# Fitting a nanobody to a cellobiose transporter subunit

How does a binder cover greasy side chains without stranding the polar groups beside them? That is the problem posed by this site on PTS cellobiose transporter subunit IIB from Aerococcus, where prolines, valines and leucines lie among serines, glutamines and positively charged residues. All structures and binding effects described here come from computation rather than experiment.

Target: MKKVLIVCAGGMSSSLVAKKATALFQTAGKAIEVNATSVYAGQKAIEDDQFDLYLVSPQTRMFFDQLAKFANRMHKPIAKIPPQAYVPLPRQTQMLADLIEVHLENR

Starting nanobody: EVQLVESGGGLVQPGGSLRLSCAASGFTFSDNDGIGWVRRAPGKGEELVAYLILEGSLTWYADSVKGRFTISADISKNTAYLQMNSLRVEDTAVYYCARLDLASGDIDEGFYWGQGTLVTVSS

The two are predicted to dock like this:
Amino acid sequence: MKKVLIVCAGGMSSSLVAKKATALFQTAGKAIEVNATSVYAGQKAIEDDQFDLYLVSPQTRMFFDQLAKFANRMHKPIAKIPPQAYVPLPRQTQMLADLIEVHLENR
Amino acid sequence: EVQLVESGGGLVQPGGSLRLSCAASGFTFSDNDGIGWVRRAPGKGEELVAYLILEGSLTWYADSVKGRFTISADISKNTAYLQMNSLRVEDTAVYYCARLDLASGDIDEGFYWGQGTLVTVSS
Repeated sequence: MKKVLIVCAGGMSSSLVAKKATALFQTAGKAIEVNATSVYAGQKAIEDDQFDLYLVSPQTRMFFDQLAKFANRMHKPIAKIPPQAYVPLPRQTQMLADLIEVHLENR
Repeated sequence: EVQLVESGGGLVQPGGSLRLSCAASGFTFSDNDGIGWVRRAPGKGEELVAYLILEGSLTWYADSVKGRFTISADISKNTAYLQMNSLRVEDTAVYYCARLDLASGDIDEGFYWGQGTLVTVSS
């Protein structure tokens, strides 16, 4: 099971984007789980080395450099989600899933 | 009750311009919102053509409309806009305003559509 964390706005414990991506992977028979959390909780998750891939939502992109310092220290990949991949429509959800797989392959 | 009401559609010749409006009621647009314009042409699926994340004013456009369409919002009027220039016949579609609540913990209630406004580009 590969675990992916999206850092997003607010104190959300999940998001529509993360839920749809996880469902797409489940339907495809791929062992990838996508979760979402806030910037503060996300930084703590990176520091505690809890996930295989970190993604930064478009709304929280200004925190990317800060979060990347921690992810790079832990030798974990981190990437920005482009705006069009952060929309819960079928084509956009597939774009997010493809981005996730690319970054999981580039460990 | 949350509503998005699109307006400004109509018949226009190729090369013409239209400005679509999306008036929100039952909530106020905020920095925690994403606003999109989705179009549905006859016999075709849905296409996201423009997306705006209010915090930081981050925009995105589909390649099919880039350079011709501009998404914007006026929070004081609780209204979003799509300026459409250099219209082509293939832009003919029903255009829907969509709102994504980027801060919502309940994702089943965080995405809404309006009723749509028809744009017809024809000689």

Residues are numbered sequentially along each chain, not by an antibody scheme. Every mutation is in the binder and is made on the incumbent, the best design so far.

## Mutant 1

Q: In CDR2, L58 rests against target P58, R61 and P83. In CDR3, S104 grazes target M12 and S14, while I107 meets target S15, L16 and K19. What do L58E, S104Y and I107L do together?

A: Affinity is expected to stay about the same, so the start remains the incumbent. E58 forms a salt bridge with target R61 and Y104 reaches target C8 and G11, but L107 has no stable contact. Gains and losses may cancel.

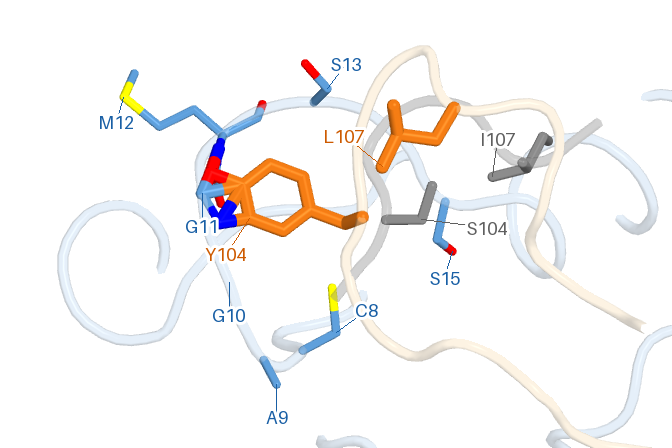
S104Y and I107L near target C8, G11, M12 and S15, with old side chains gray, new ones orange and target residues blue. Here and below, any dashes link polar atoms that lie close in one sampled model; the discussion ignores those that don't recur across predictions.

## Mutant 2

Q: F111 in CDR3 lies against target P88 and L89. How does F111T fare?

A: It is expected to reduce affinity and is dropped. No reliable pose emerges, but threonine may be too short to replace the ring's contacts or reach other partners.

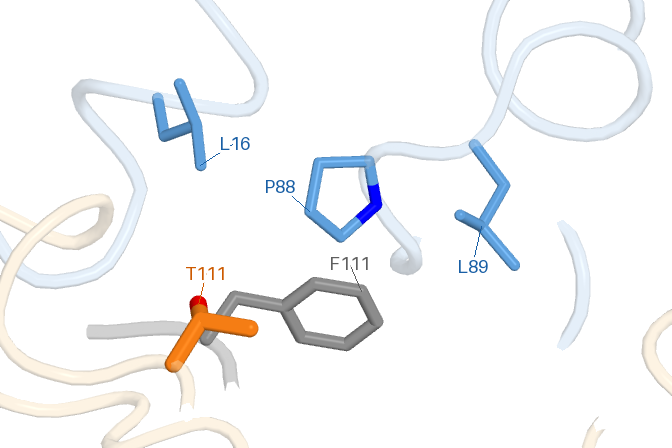
F111T beside target L16, P88 and L89.

## Mutant 3

Q: Binder L58 contacts target P58, R61 and P83, and binder S104 brushes target M12 and S14. What follows from L58I with S104G?

A: The pair is expected to enhance affinity and becomes the incumbent. I58 keeps the same partners, while G104 skims target M12 and S13. Isoleucine may fit more snugly, but neither mutation can be credited alone.

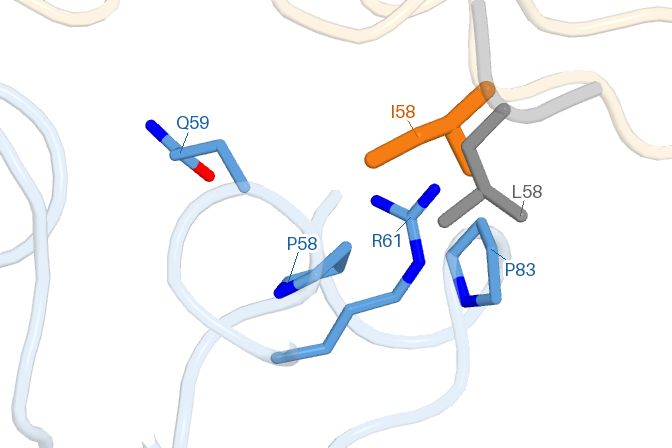
L58I among target P58, Q59, R61 and P83.

## Mutant 4

Q: What if F111E puts an acid in place of the ring that covers target P88 and L89?

A: This is expected to enhance affinity greatly, and it is carried forward. E111 forms a salt bridge with target K20. Elsewhere, binder Y51 and L100 gain contacts with target Y86 and L89, respectively, and binder L102 adds a backbone hydrogen bond to target S15. Unlike threonine, glutamate probably has the length and charge to compensate for the missing ring.

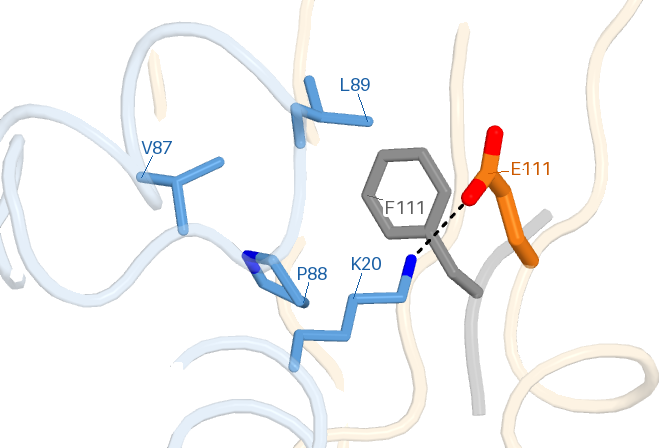
F111E with target K20, V87, P88 and L89.

## Mutant 5

Q: I53 in CDR2 sits against target P58 and Q59. What is the effect of I53V?

A: Affinity is expected to fall sharply, so I53 stays. The mutant cannot be placed with confidence. Valine is one carbon smaller and may leave a gap in a close fit.

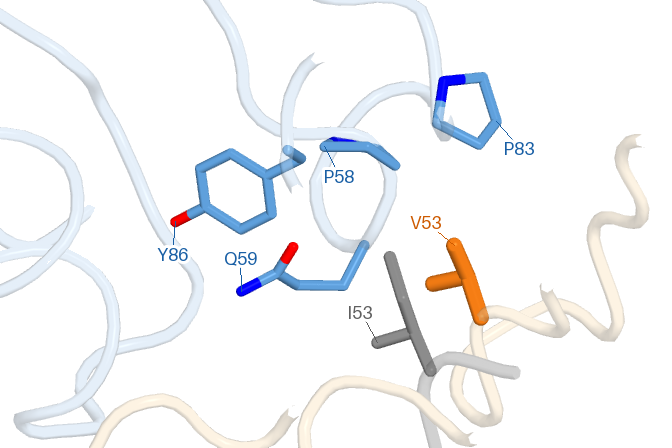
I53V near target P58, Q59, P83 and Y86.

## Mutant 6

Q: E55, also in CDR2, leans on target Q59. How does E55W compare?

A: It is expected to reduce affinity greatly and is set aside. Its binding geometry is uncertain, though either the indole's bulk or the lost negative charge could be responsible.

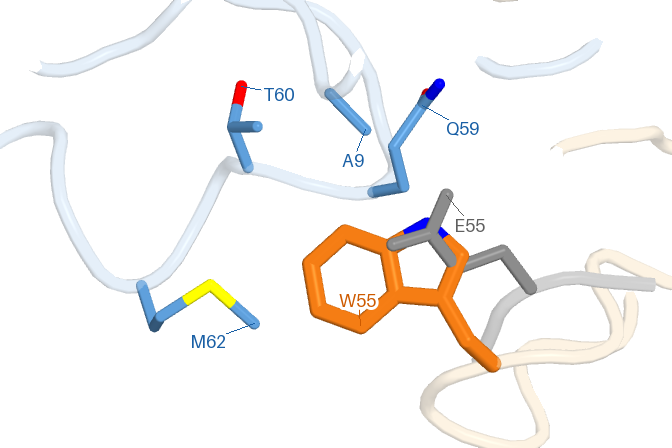
E55W beside target A9, Q59, T60 and M62.

## Mutant 7

Q: Binder I58 now touches target P58, Q59, R61 and P83. What happens with I58Y?

A: A large reduction in affinity is expected, and the incumbent stands. There is no dependable pose to inspect, but a rigid ring may be too large for this space.

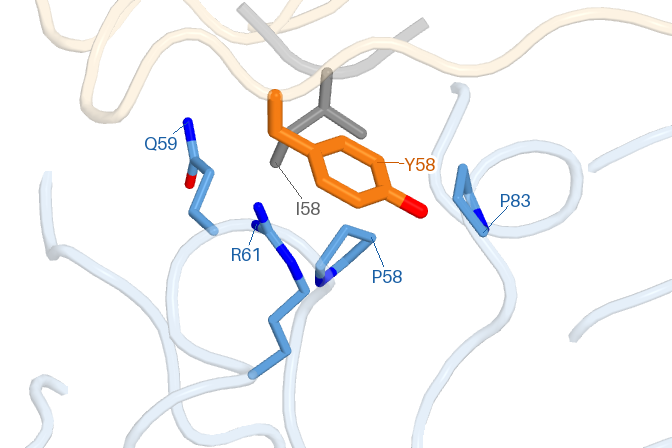
I58Y among target P58, Q59, R61 and P83.

## Mutant 8

Q: And if I58K replaces the same isoleucine, amid target P58, Q59, R61 and P83?

A: Lysine is also expected to reduce affinity steeply, so I58 is retained. The pose is again unresolved. Repulsion from target R61 is plausible, since glutamate here paired with that arginine in mutant 1.

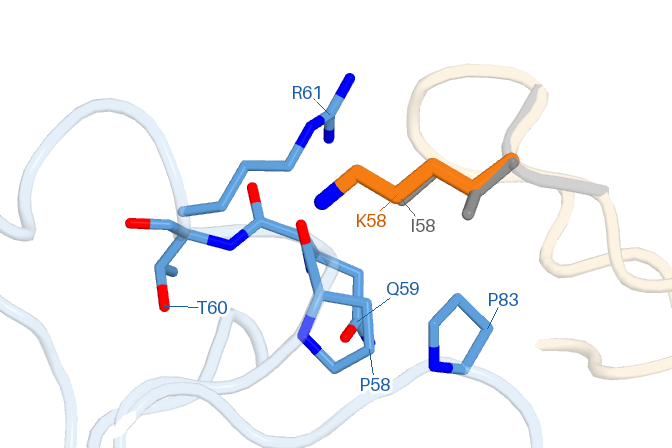
I58K laid onto the earlier design's pose, with target P58, Q59, T60, R61 and P83.

## Mutant 9

Q: Binder G104 makes only glancing contact with target S14, S15, L16 and K19. What does restoring serine through G104S do?

A: It is expected to enhance affinity, giving a new incumbent. S104 lies against target L16, and their backbones share a hydrogen bond. Binder E111 gains contact with target L89, although binder L102, G105 and I107 give up some interactions. Serine may steady the loop by being less flexible than glycine. This hints that L58I drove the gain in mutant 3, though the background has since changed.

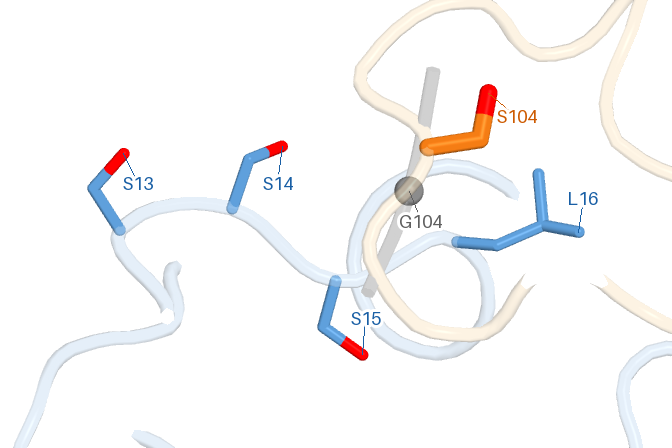
G104S alongside target S13, S14, S15 and L16.

## Mutant 10

Q: L100 in CDR3 meets target P88 and L89. Does L100F change anything?

A: Expected affinity is essentially unchanged, and the incumbent keeps leucine. F100 has the same partners, while some contacts elsewhere disappear, including that of binder E111 with target L89. These losses may offset any benefit from the ring.

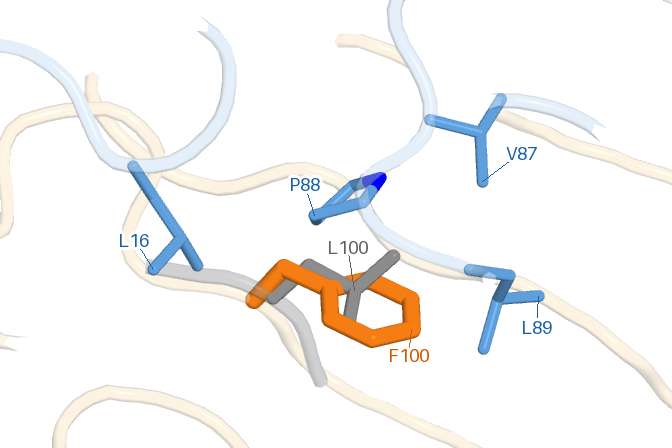
L100F near target L16, V87, P88 and L89.

## Mutant 11

Q: Y51 in CDR2 presses against target Y86 and V87 and hydrogen bonds to the backbone of that Y86. What comes of Y51V?

A: It is expected to reduce affinity severely and is discarded. V51 only grazes target P83 and V87, and the nanobody shifts. New interactions, including a salt bridge from binder E109 to target K20, apparently cannot replace the ring and its hydrogen bond.

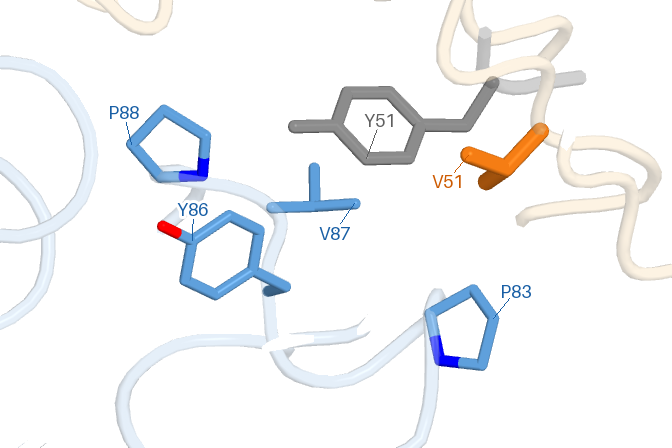
Y51V facing target P83, Y86, V87 and P88.

## Mutant 12

Q: Y51F keeps the ring but removes the hydroxyl that bonds to target Y86. How does it fare?

A: Reduced affinity is expected, so tyrosine stays. F51 still touches target V87 but loses its hold on target Y86. The penalty is milder than with valine, suggesting that both ring and hydroxyl contribute.

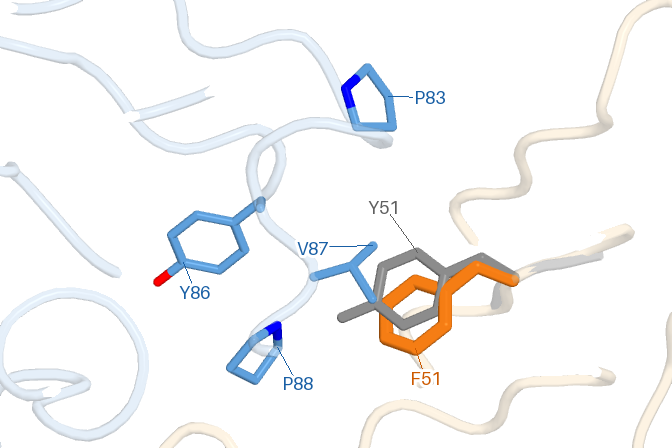
Y51F facing target P83, Y86, V87 and P88.

## Mutant 13

Q: D101 in CDR3 has just a faint contact with target L16. What does D101F bring?

A: The mutation is expected to reduce affinity greatly and is not kept. No trustworthy pose results, and the old contact does not explain the loss. Aspartate may help shape the loop.

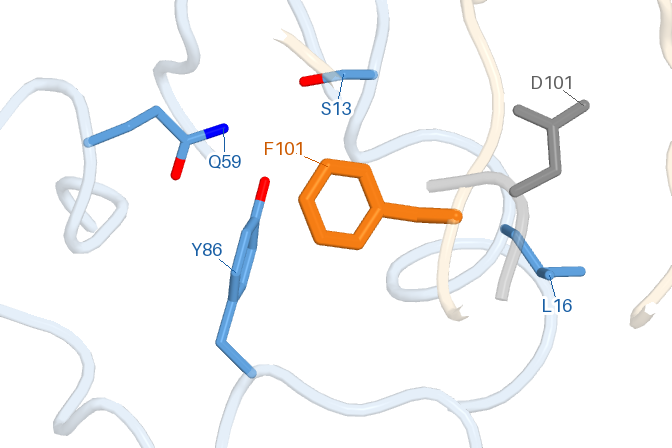
D101F near target S13, L16, Q59 and Y86.

## Mutant 14

Q: Within CDR3, L100 contacts target P88 and L89, G105 skims target S14 and K19, and E111 pairs with target K20 while touching target L89. What about L100F, G105D and E111I combined?

A: Together they are expected to enhance affinity, and all three are carried forward. F100 spans target V87, P88 and L89, I111 trades the salt bridge for target P88, and D105 remains peripheral. Binder Y51 gains contact with target P83, and binder I107 a backbone hydrogen bond to target K20. Broader nonpolar coverage may explain the gain. L100F alone was neutral, so the other mutations appear to matter, but their roles cannot be separated.

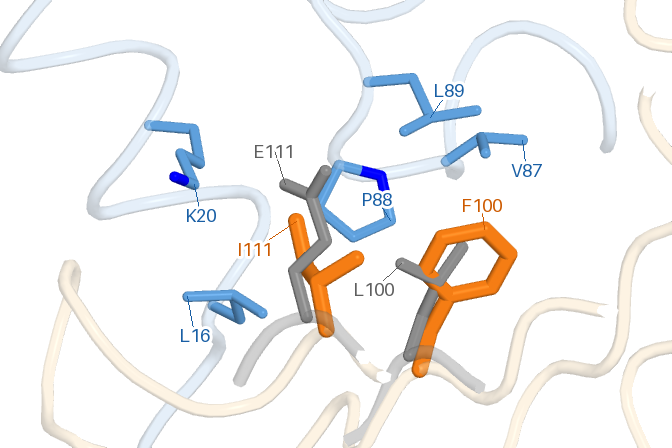
L100F and E111I with target L16, K20, V87, P88 and L89.

## Mutant 15

Q: Binder I58 nestles among target P58, Q59, R61 and P83, and A103 in CDR3 touches target M12. What results from I58L with A103R?

A: Affinity is expected to drop steeply, and neither is adopted. L58 loses target Q59 and P83. R103 keeps target M12 and hydrogen bonds to the backbone of target G10, while binder I107 loses target K19. Looser packing at position 58, the bulky arginine, or both could be the cause.

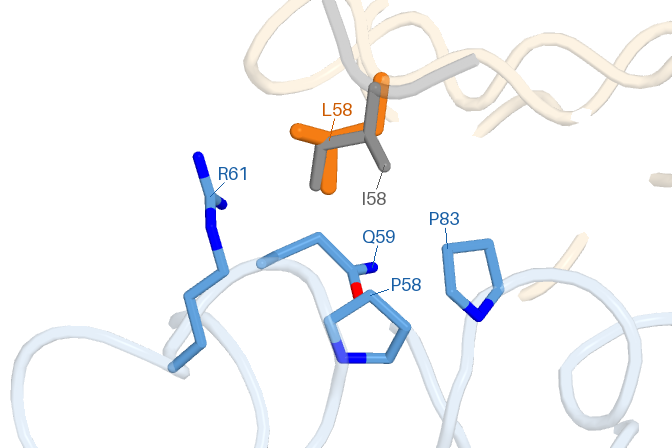
I58L among target P58, Q59, R61 and P83.

## Mutant 16

Q: Binder I107 lies along target K19 and K20, with a backbone hydrogen bond to the latter. How does I107P compare?

A: No appreciable change in affinity is expected, and the incumbent stays. P107 packs only against target K19 but preserves the hydrogen bond, which may matter more than side-chain shape.

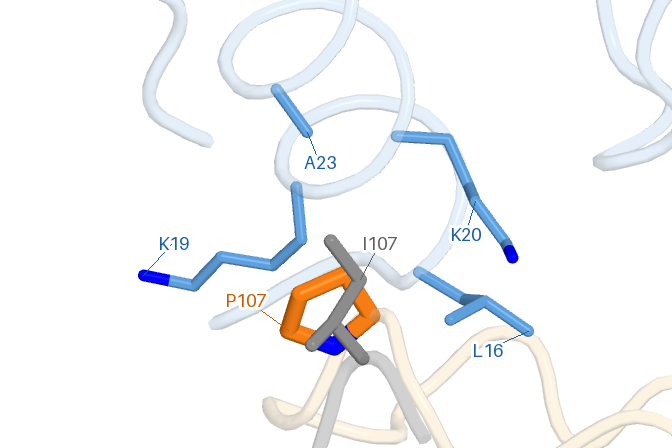
I107P beside target L16, K19, K20 and A23.

## Mutant 17

Q: Binder F100 covers target V87, P88 and L89. What happens when F100Y adds a hydroxyl?

A: It is expected to reduce affinity sharply, so F100 remains. Y100 keeps those partners, but binder Y51 loses target P83 and binder I107 loses target K19. The hydroxyl may be costly to bury on this nonpolar patch, or may nudge its neighbors.

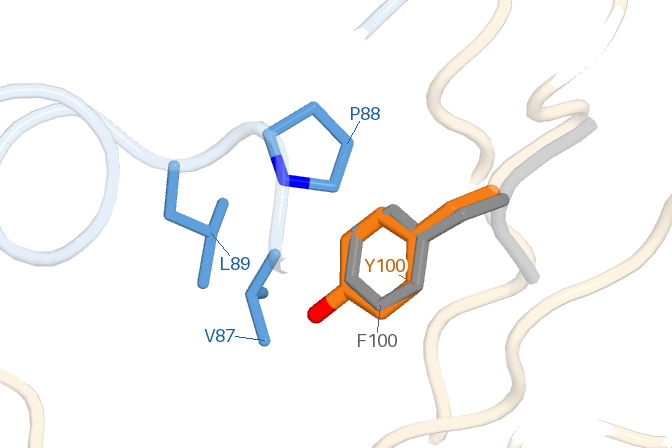
F100Y against target V87, P88 and L89.

## Mutant 18

Q: E109 in CDR3 scarcely reaches target L16. What does E109V do?

A: Expected affinity holds about level, leaving the incumbent in place. V109 is just as marginal a neighbor of target L16, which probably explains why removing the charge matters little.

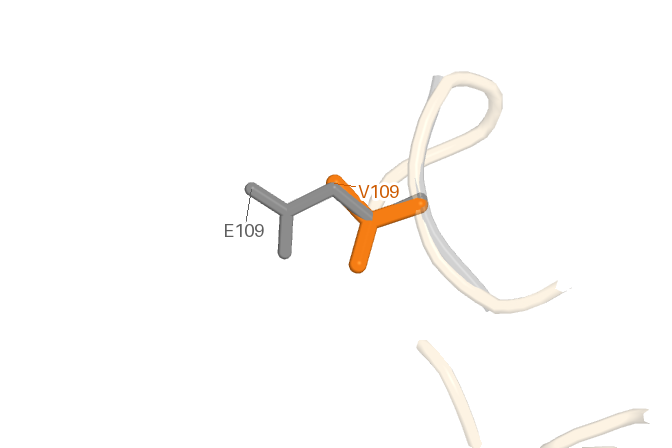
E109V, with no target residue close enough to be drawn.

## The best design

Mutant 14 is the best overall and is predicted to bind far more strongly than the start. Its net mutations are L58I, L100F, G105D and F111I.

Final sequence: EVQLVESGGGLVQPGGSLRLSCAASGFTFSDNDGIGWVRRAPGKGEELVAYLILEGSITWYADSVKGRFTISADISKNTAYLQMNSLRVEDTAVYYCARFDLASDDIDEGIYWGQGTLVTVSS

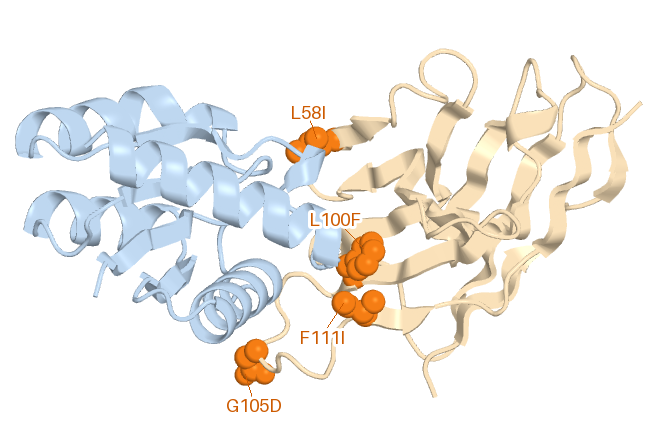
The final complex, with the target pale blue, the binder pale orange and side chains that differ from the start as orange spheres.

## What this target wants

The predictions favor closely fitted nonpolar side chains around the target's prolines, supported by backbone hydrogen bonds. In CDR2, that means isoleucines at 53 and 58 against target P58 and Q59, glutamate retained at 55, and tyrosine at 51 to reach the backbone of target Y86.

Target V87, P88 and L89 are best covered by binder F100 and I111, in a combination that includes D105, with framework L48 and W113 alongside. With leucine at binder position 100, glutamate at 111 is also favored, apparently through target K20. Serine is preferred over glycine at binder position 104, where CDR3 bonds to the backbone of target L16. Binder positions 107 and 109 look more tolerant.

The predictions argue against shrinking binder residues 51 or 53, removing the hydroxyl at 51 or adding one to F100, and placing threonine at 111 or lysine at 58. They also disfavor aromatic bulk at binder positions 55, 58 and 101, even though the last hardly meets the target.